# Nanobody variants against Loki profilin-3

The nanobody covers a patch of archaeal Loki profilin-3 made mainly of β-strands and neighbouring loops, where hydrophobic side chains lie among basic ones. All structures and binding outcomes described here are computational predictions, and none comes from an assay.

Target sequence: MEEQKFHSLVKALNEHEGIEEVFLLNKDGSIIYKSGEFSLTDDEAKSILSAWKEKEPSLSFQNFRFAILKNDDLQLAAKNIGKGKGNIVGSITREGDYLIAHTRDEALILLEWSIFINKVAWS

Starting nanobody: ELQLVESGGGLVQAGGSLTVSCAASGRTSGIIVMGWSRQAPGKERELVAGIYDDGDTFYADSVKGRFTISRDNAKNTLYLQMNSLKPEDTAMYYCAAIMLGEGGGGGNYEFDYWGQGTQVTVSG

Predicted complex (target, then binder):
């Protein structure tokens, strides 16, 4: 995926209020692009993708744990329980990469965010 | 389907201790988080404590160091040991759970399954 395409996807995601961090991972869990300046280590990124692909019950992002409600071949949906840190949602892209976003409960709730990121990833 | 039944609530004096229990029955496979929330009269429900299926725990700041959550997987029973109780801990205590949902579950953003609650009243 070209960098301009990534930025267009981030813009599309921001049509709904509540997008925080957005990043794109390749199939090996390497960081391809990030939407801005935020902490995301290579080890953290690989662990998030591993939790998705290996059907683990939770993931960590920025030292907060998110319970995974859905991690099938196409989509990731996870929620931080009890600390108000929102959601982690993801979708595979046409290129076979992994588009992931950290979101708040503003315009959309977790399941709606999960469907929306999938729609955007395939636009 | 998954059912959660709380027990062990009651009246206790400030500084005292109490354990509440939650029995899970029915479809218990796929539980990824169990926890306790509480609601005092005129207040919103608040998270008290939770435990992941791997034993990792988390607590609200207001109860940290006083309350201990634990789970007996063989009995499908969740416990909350409450020590150094204060009048502010008076509330209906609800057992709750999140199920792994490959097809998308209900109850997004919070626990999906809830018990009926057990009353804890702290006097003094």
């Amino acid at each position: 995926m070209e960098e301009q395409k990534f930025h267009s996807l981030v813009k599309a995601l921001n049509e709904h209020e509540g997008i925080e961090e957005v990043f794109l991972l390749n199939k090996d869990g390497s960081i391809i692009y990030k939407s801005g300046e935020f902490s995301l280590t290579d080890d953290e990124a690989k662990s998030i993708l591993s939790a998705w692909k290996e059907k683990e019950p939770s993931l960590s992002f920025q030292n907060f744990r998110f319970a995974i409600l859905k991690n099938d071949d196409l989509q990731l949906a996870a929620k931080n329980i009890g600390k108000g840190k929102g959601n982690i949602v993801g979708s595979i892209t046409r290129e076979g990469d992994y588009l992931i976003a950290h979101t708040r409960d503003e315009a959309l709730i977790l399941l709606e965010w999960s469907i929306f990121i999938n729609k955007v990833a395939w636009s | 389907e998954l059912q959660l039944v709380e027990s062990g609530g009651g009246l206790v004096q400030a500084g005292g201790s109490l354990t509440v229990s939650c029995a899970a029955s029915g479809r218990t496979s796929g539980i990824i988080v169990m926890g306790w929330s509480r609601q005092a009269p005129g207040k919103e429900r608040e998270l008290v404590a939770g435990i992941y299926d791997d034993g990792d725990t988390f607590y609200a700041d207001s109860v940290k160091g006083r309350f201990t959550i634990s789970r007996d997987n063989a009995k499908n029973t969740l416990y909350l040991q409450m020590n150094s109780l204060k009048p502010e801990d008076t509330a209906m205590y609800y057992c709750a759970a999140i199920m792994l949902g490959e097809g998308g579950g209900g109850g997004n953003y919070e626990f999906d399954y809830w018990g009926q609650g057990t009353q804890v009243t702290v006097s003094g």

Residues are numbered sequentially along each chain, not by an antibody scheme. The target presents hydrophobic surface at P57, L69 and I81, and positive charge at R65, K79 and K83. Every edit is to the binder, and each variant is compared with the parent sequence, meaning the best design up to that point.

## Y52F+Y109I

With Y52F+Y109I, predicted affinity falls. In the parent sequence, Y52 of CDR2 rests against target R65, while Y109 of CDR3 makes a backbone hydrogen bond to target K79. The edits remove a hydroxyl from the first and give the second a β-branched side chain. The variant has no reliable modelled placement, and neither edit can be blamed alone.

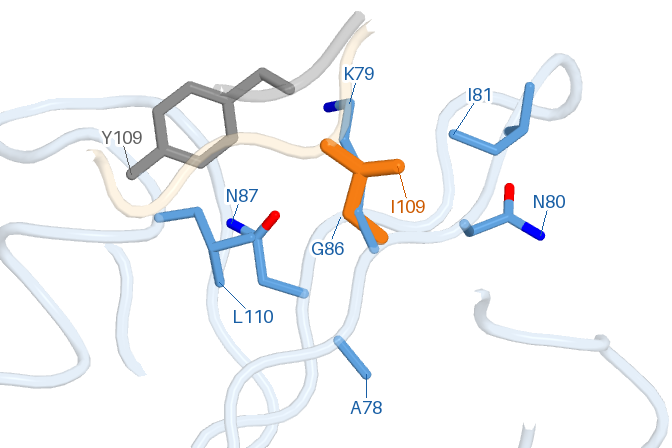
Y109I is overlaid on the parent pose near target K79 and I81, with the old side chain gray, the new one orange and target residues blue. In every panel, a dashed line is a polar contact in that particular model; the text follows the consensus of the predictions, so the two can differ.

## Y52K+G101I

Y52K+G101I comes out behind in the prediction. Lysine brings a positive charge to a position beside target R65. In CDR3, G101 bonds backbone to backbone with target L69, a geometry that a bulky isoleucine may hinder. Either could matter, but the variant's binding mode is uncertain.

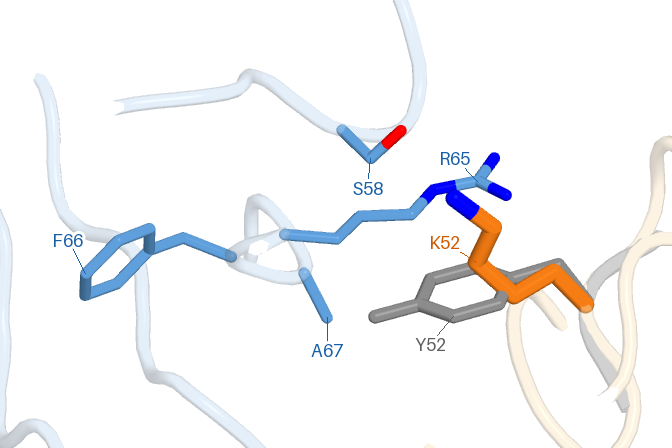
Y52K is overlaid on the parent pose beside target R65 and A67.

## Y52E

The single edit Y52E is inferior by the score. Glutamate could in principle pair with target R65, yet no dependable complex emerges. Binder D54 and D56 already form salt bridges with that arginine, so another acid probably offers less than the ring it replaces.

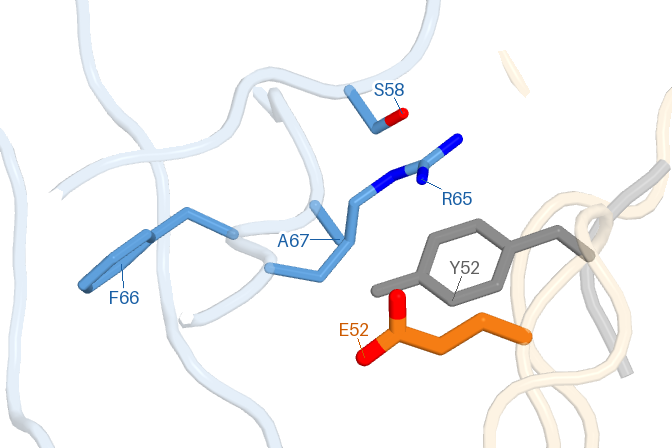
Y52E is shown with target S58, R65, F66 and A67.

## Y52V

Predicted affinity also falls with Y52V. Valine is hydrophobic but short, and lacks the flat face that tyrosine can lay against target R65. Its own contacts cannot be assigned with confidence, but the outcome suggests that hydrophobicity alone is not enough here.

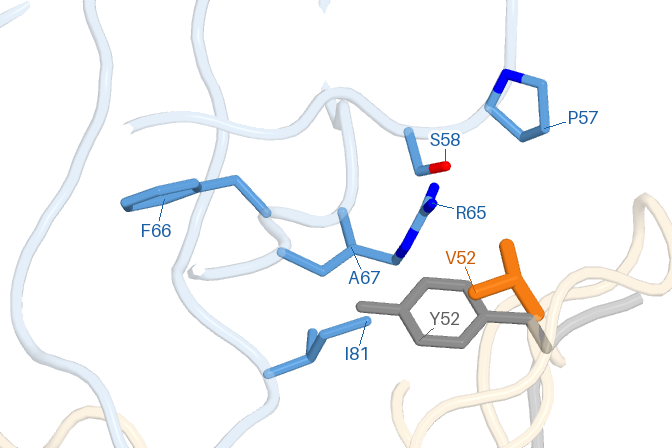
Y52V is shown near target P57, R65, A67 and I81.

## F58I+F111V

F58I+F111V is inferior to the parent sequence by the score. Binder F58 in CDR2 and F111 in CDR3 both press against I81 in a target loop. Smaller, branched side chains may leave that isoleucine poorly covered, although the variant's placement is unresolved and the two effects cannot be separated.

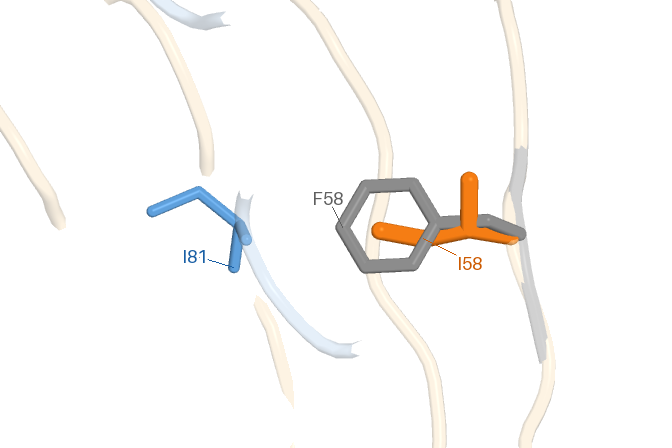
F58I is overlaid on the parent pose next to target I81.

## I98L+L100P

I98L+L100P, both in CDR3, comes out ahead in the prediction. L98 keeps the isoleucine's contacts with target L69 and I81 and also reaches K79, perhaps because its branch lies farther from the backbone. Position 100 stays peripheral, grazing target I68 as leucine and L69 as proline, though proline may stiffen the loop. Both edits are carried forward.

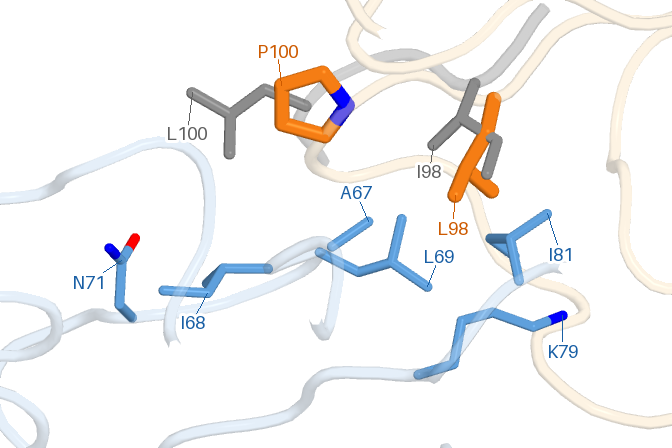
I98L+L100P is shown with target I68, L69, K79 and I81.

## E110V

With E110V, predicted affinity falls. In the new parent sequence, E110 of CDR3 hydrogen bonds through its backbone to target K79. Valine could in principle keep such a bond, so this contact does not explain the loss, and the variant yields no trustworthy pose to inspect.

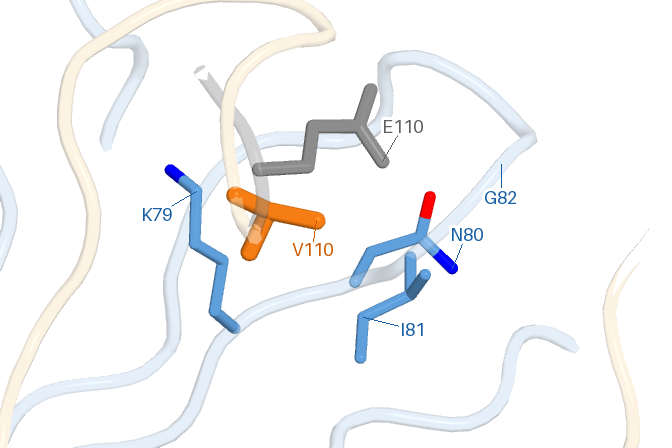
E110V is shown beside target K79, N80, I81 and G82.

## Y52L+E110D

Y52L+E110D comes out far behind in the prediction. Leucine removes the aromatic ring next to target R65, while aspartate shortens the acidic residue whose backbone bonds to target K79. Both edits look mild chemically, yet the binder no longer settles into a credible position.

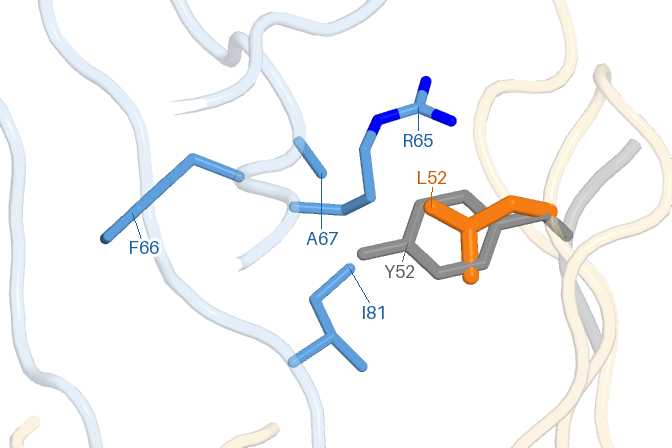
Y52L is shown with target R65, F66, A67 and I81.

## Y52F+E110D

Y52F+E110D is about level by the score, and the parent sequence stays. F52 still lies against target R65, and D110 keeps the backbone bond to target K79 while adding contact with I81. This variant differs from the preceding one only at position 52, so phenylalanine is strongly favored over leucine there, probably for its flat ring. The tyrosine hydroxyl appears dispensable in this setting.

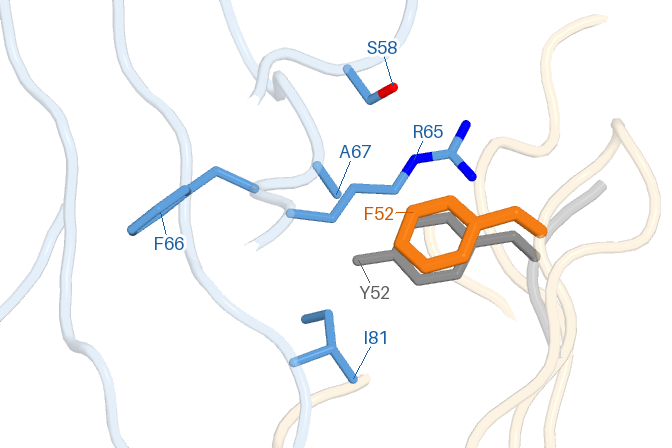
Y52F is shown near target R65, A67 and I81.

## D54W+D56E

Predicted affinity falls sharply with D54W+D56E. Both CDR2 aspartates form salt bridges with target R65 in the parent sequence. Tryptophan trades one charge for bulk, and glutamate extends the other by a carbon. Disrupted charge pairing is a likely cause, though the new contacts are undetermined.

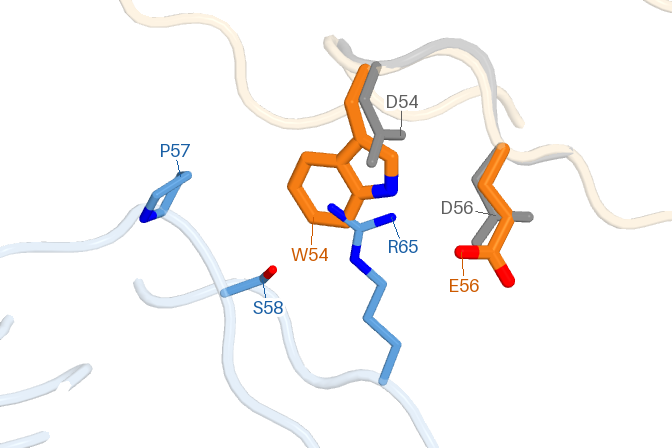
D54W+D56E is overlaid on the parent pose near target P57, S58 and R65.

## Y52D+G105I

Y52D+G105I is markedly inferior by the score. Aspartate takes away the ring beside target R65, in keeping with the other nonaromatic edits there. G105 in CDR3 only brushes target L69 and I109, but isoleucine could restrict the loop's shape. No convincing complex is modelled, and both edits may contribute.

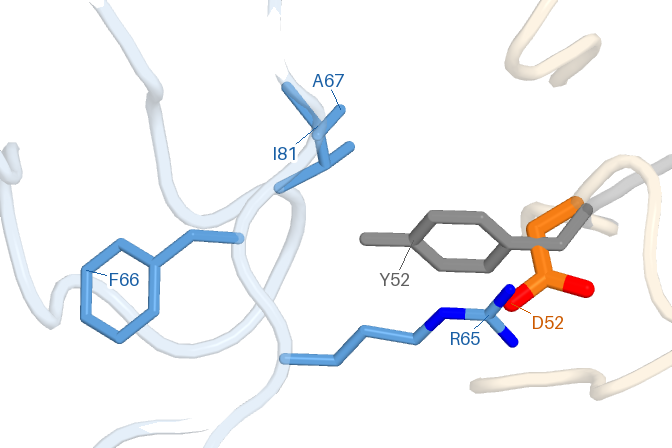
Y52D is overlaid on the parent pose beside target R65, A67 and I81.

## Y109M

With Y109M, predicted affinity rises. In this parent sequence, Y109 of CDR3 has only marginal contact with target K79, whereas M109 makes a backbone hydrogen bond to it. The flexible methionine may help indirectly, letting the main chain sit better than the rigid ring allows. The edit joins the parent sequence.

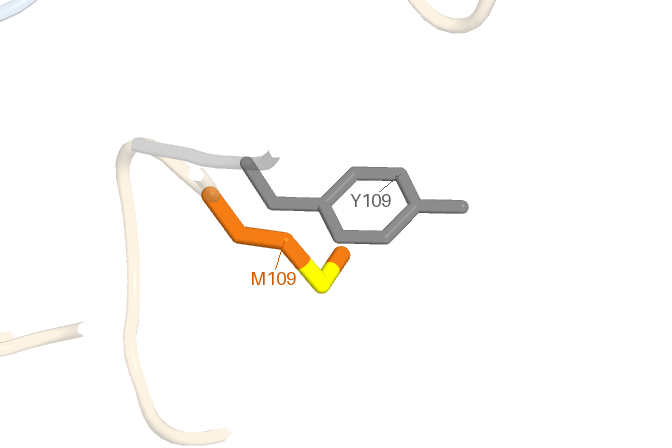
Y109M is shown with no target residue near enough to be drawn.

## Y52L+E110D with M109 in place

Applied to the updated parent sequence, Y52L+E110D again comes out far behind in the prediction. Here binder Y52 contacts target R65 and A67, and E110 hydrogen bonds to the backbone of target G82. The variant cannot be placed reliably. Loss of the ring remains the leading explanation, though the shorter acid might also miss G82.

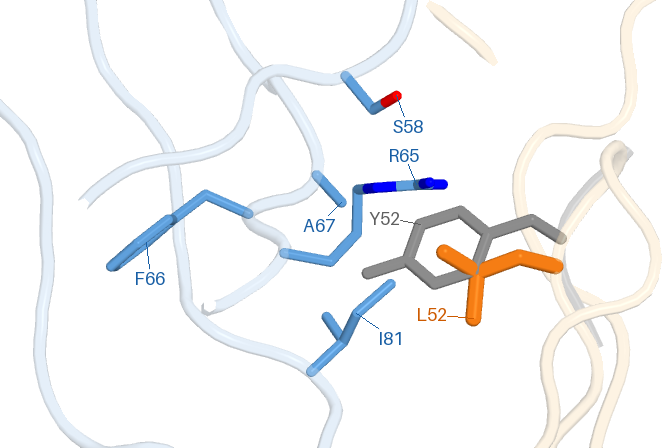
Y52L is shown among target S58, R65, A67 and I81.

## P100Y+G106T

P100Y+G106T leaves predicted affinity about unchanged and is not kept. Where proline hardly meets target L69, Y100 lies against L69 and K70 and hydrogen bonds to N71. Position 106, also in CDR3, shifts its faint contacts from target L69 and L110 to K79 and I109. Binder I32 gains contact with target L69, but M109 loses its bond to K79, so gains and losses may cancel.

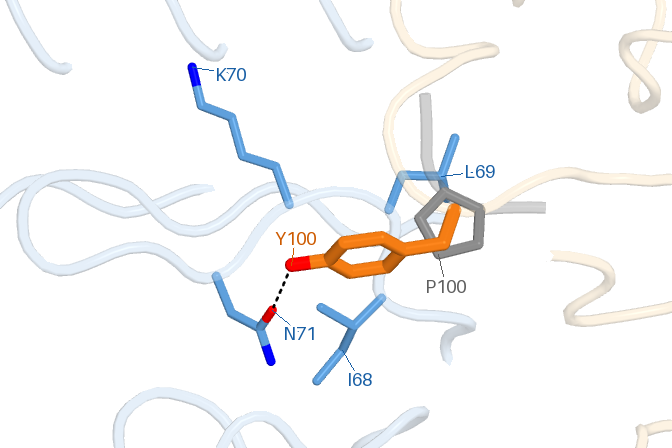
P100Y is shown with target I68, L69, K70 and N71.

## D54R+F58V

By the score, D54R+F58V is greatly inferior. Arginine replaces a salt-bridge partner of target R65 with a like charge, and valine removes a ring from target I81. Repulsion and lost packing are both plausible, but the modelled pose is too uncertain to distinguish them.

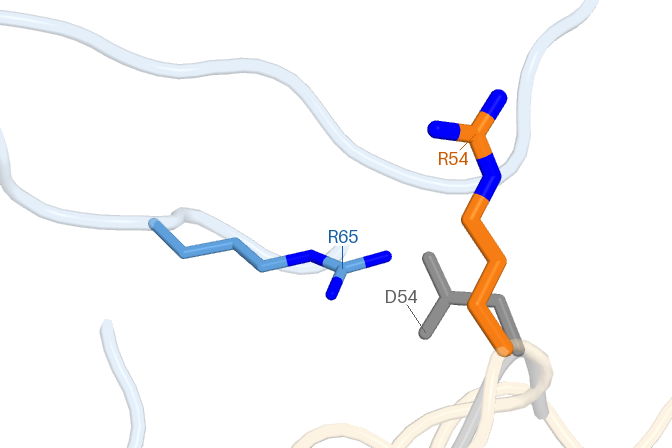
D54R is overlaid on the parent pose next to target R65.

## M99Y

Predicted affinity falls steeply with M99Y. This CDR3 position only skims target L69 with either side chain. The losses appear elsewhere: binder I32 parts from target A67, and M109 loses its backbone bond to target K79. Methionine may therefore support the loop arrangement in a way that the bulkier tyrosine cannot.

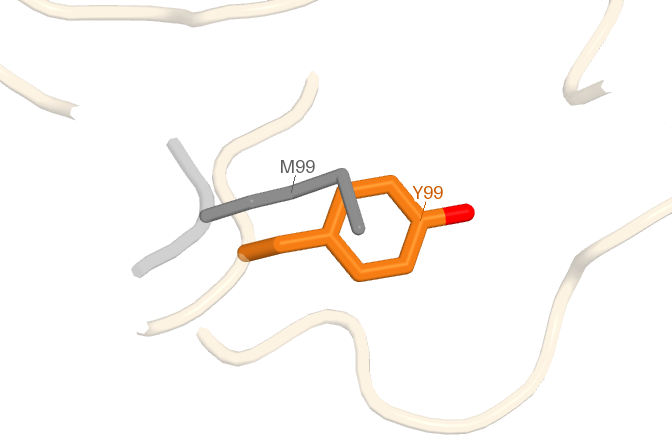
M99Y is shown without target residues, none being close enough to draw.

## I32L+P100F

I32L+P100F is superior by the score. In CDR1, L32 retains contact with target P57 and A67 and adds L69. F100 covers target L69 and K70, where proline scarcely reaches L69. Fuller burial of that leucine may explain the gain, though neither edit is tested alone.

The surrounding interface also shifts. Binder V33 meets target I81, F58 meets target G82, and N108 bonds to the backbone of target G84. Meanwhile, binder L98 leaves target I81, and M109 and E110 lose their bonds to target K79 and G82, respectively. Both edits are kept.

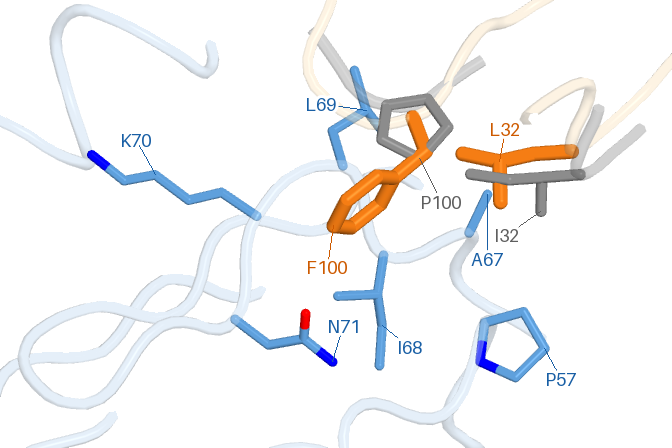
I32L+P100F is shown with target P57, A67, L69 and K70.

## I32L+I98L+L100F+Y109M

The best design overall carries I32L+I98L+L100F+Y109M. It comes out far ahead of the starting nanobody in the prediction, and its interface is modelled with confidence.

Final sequence: ELQLVESGGGLVQAGGSLTVSCAASGRTSGILVMGWSRQAPGKERELVAGIYDDGDTFYADSVKGRFTISRDNAKNTLYLQMNSLKPEDTAMYYCAALMFGEGGGGGNMEFDYWGQGTQVTVSG

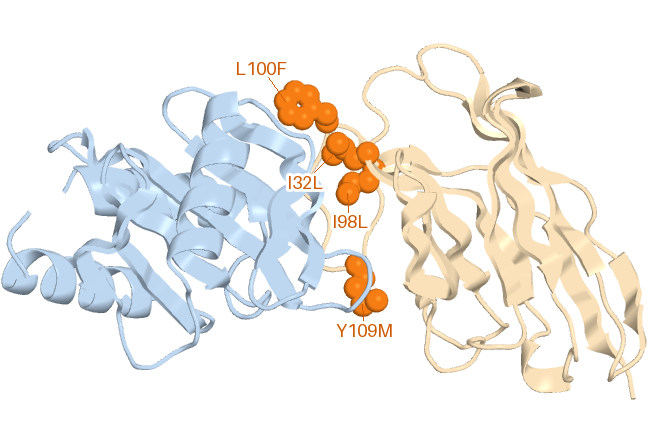
The final complex shows the target in pale blue and the binder in pale orange, with side chains that differ from the start as orange spheres.

## What the target wants from a binder

Around target R65, the predictions favor an aromatic ring at binder position 52, either tyrosine or phenylalanine, together with the acids D54 and D56. Over target L69 they favor leucines at 32 and 98 and phenylalanine at 100, with G101 pairing to the target backbone. Target I81 is covered by binder V33, F58 and F111. Farther along CDR3, methionine is preferred to tyrosine at 109, and in the final model it rests on target G84. Nearby, the backbones of G107 and E110 bond to target K79, and N108 bonds to target G84, G86 and D105.

The predictions argue against nonaromatic residues at 52, tyrosine at 99 and valine at 110. On the weaker evidence of paired edits, they also disfavor a bulky or positive residue at 54, smaller side chains at 58 and 111, and isoleucine in place of G101 or G105.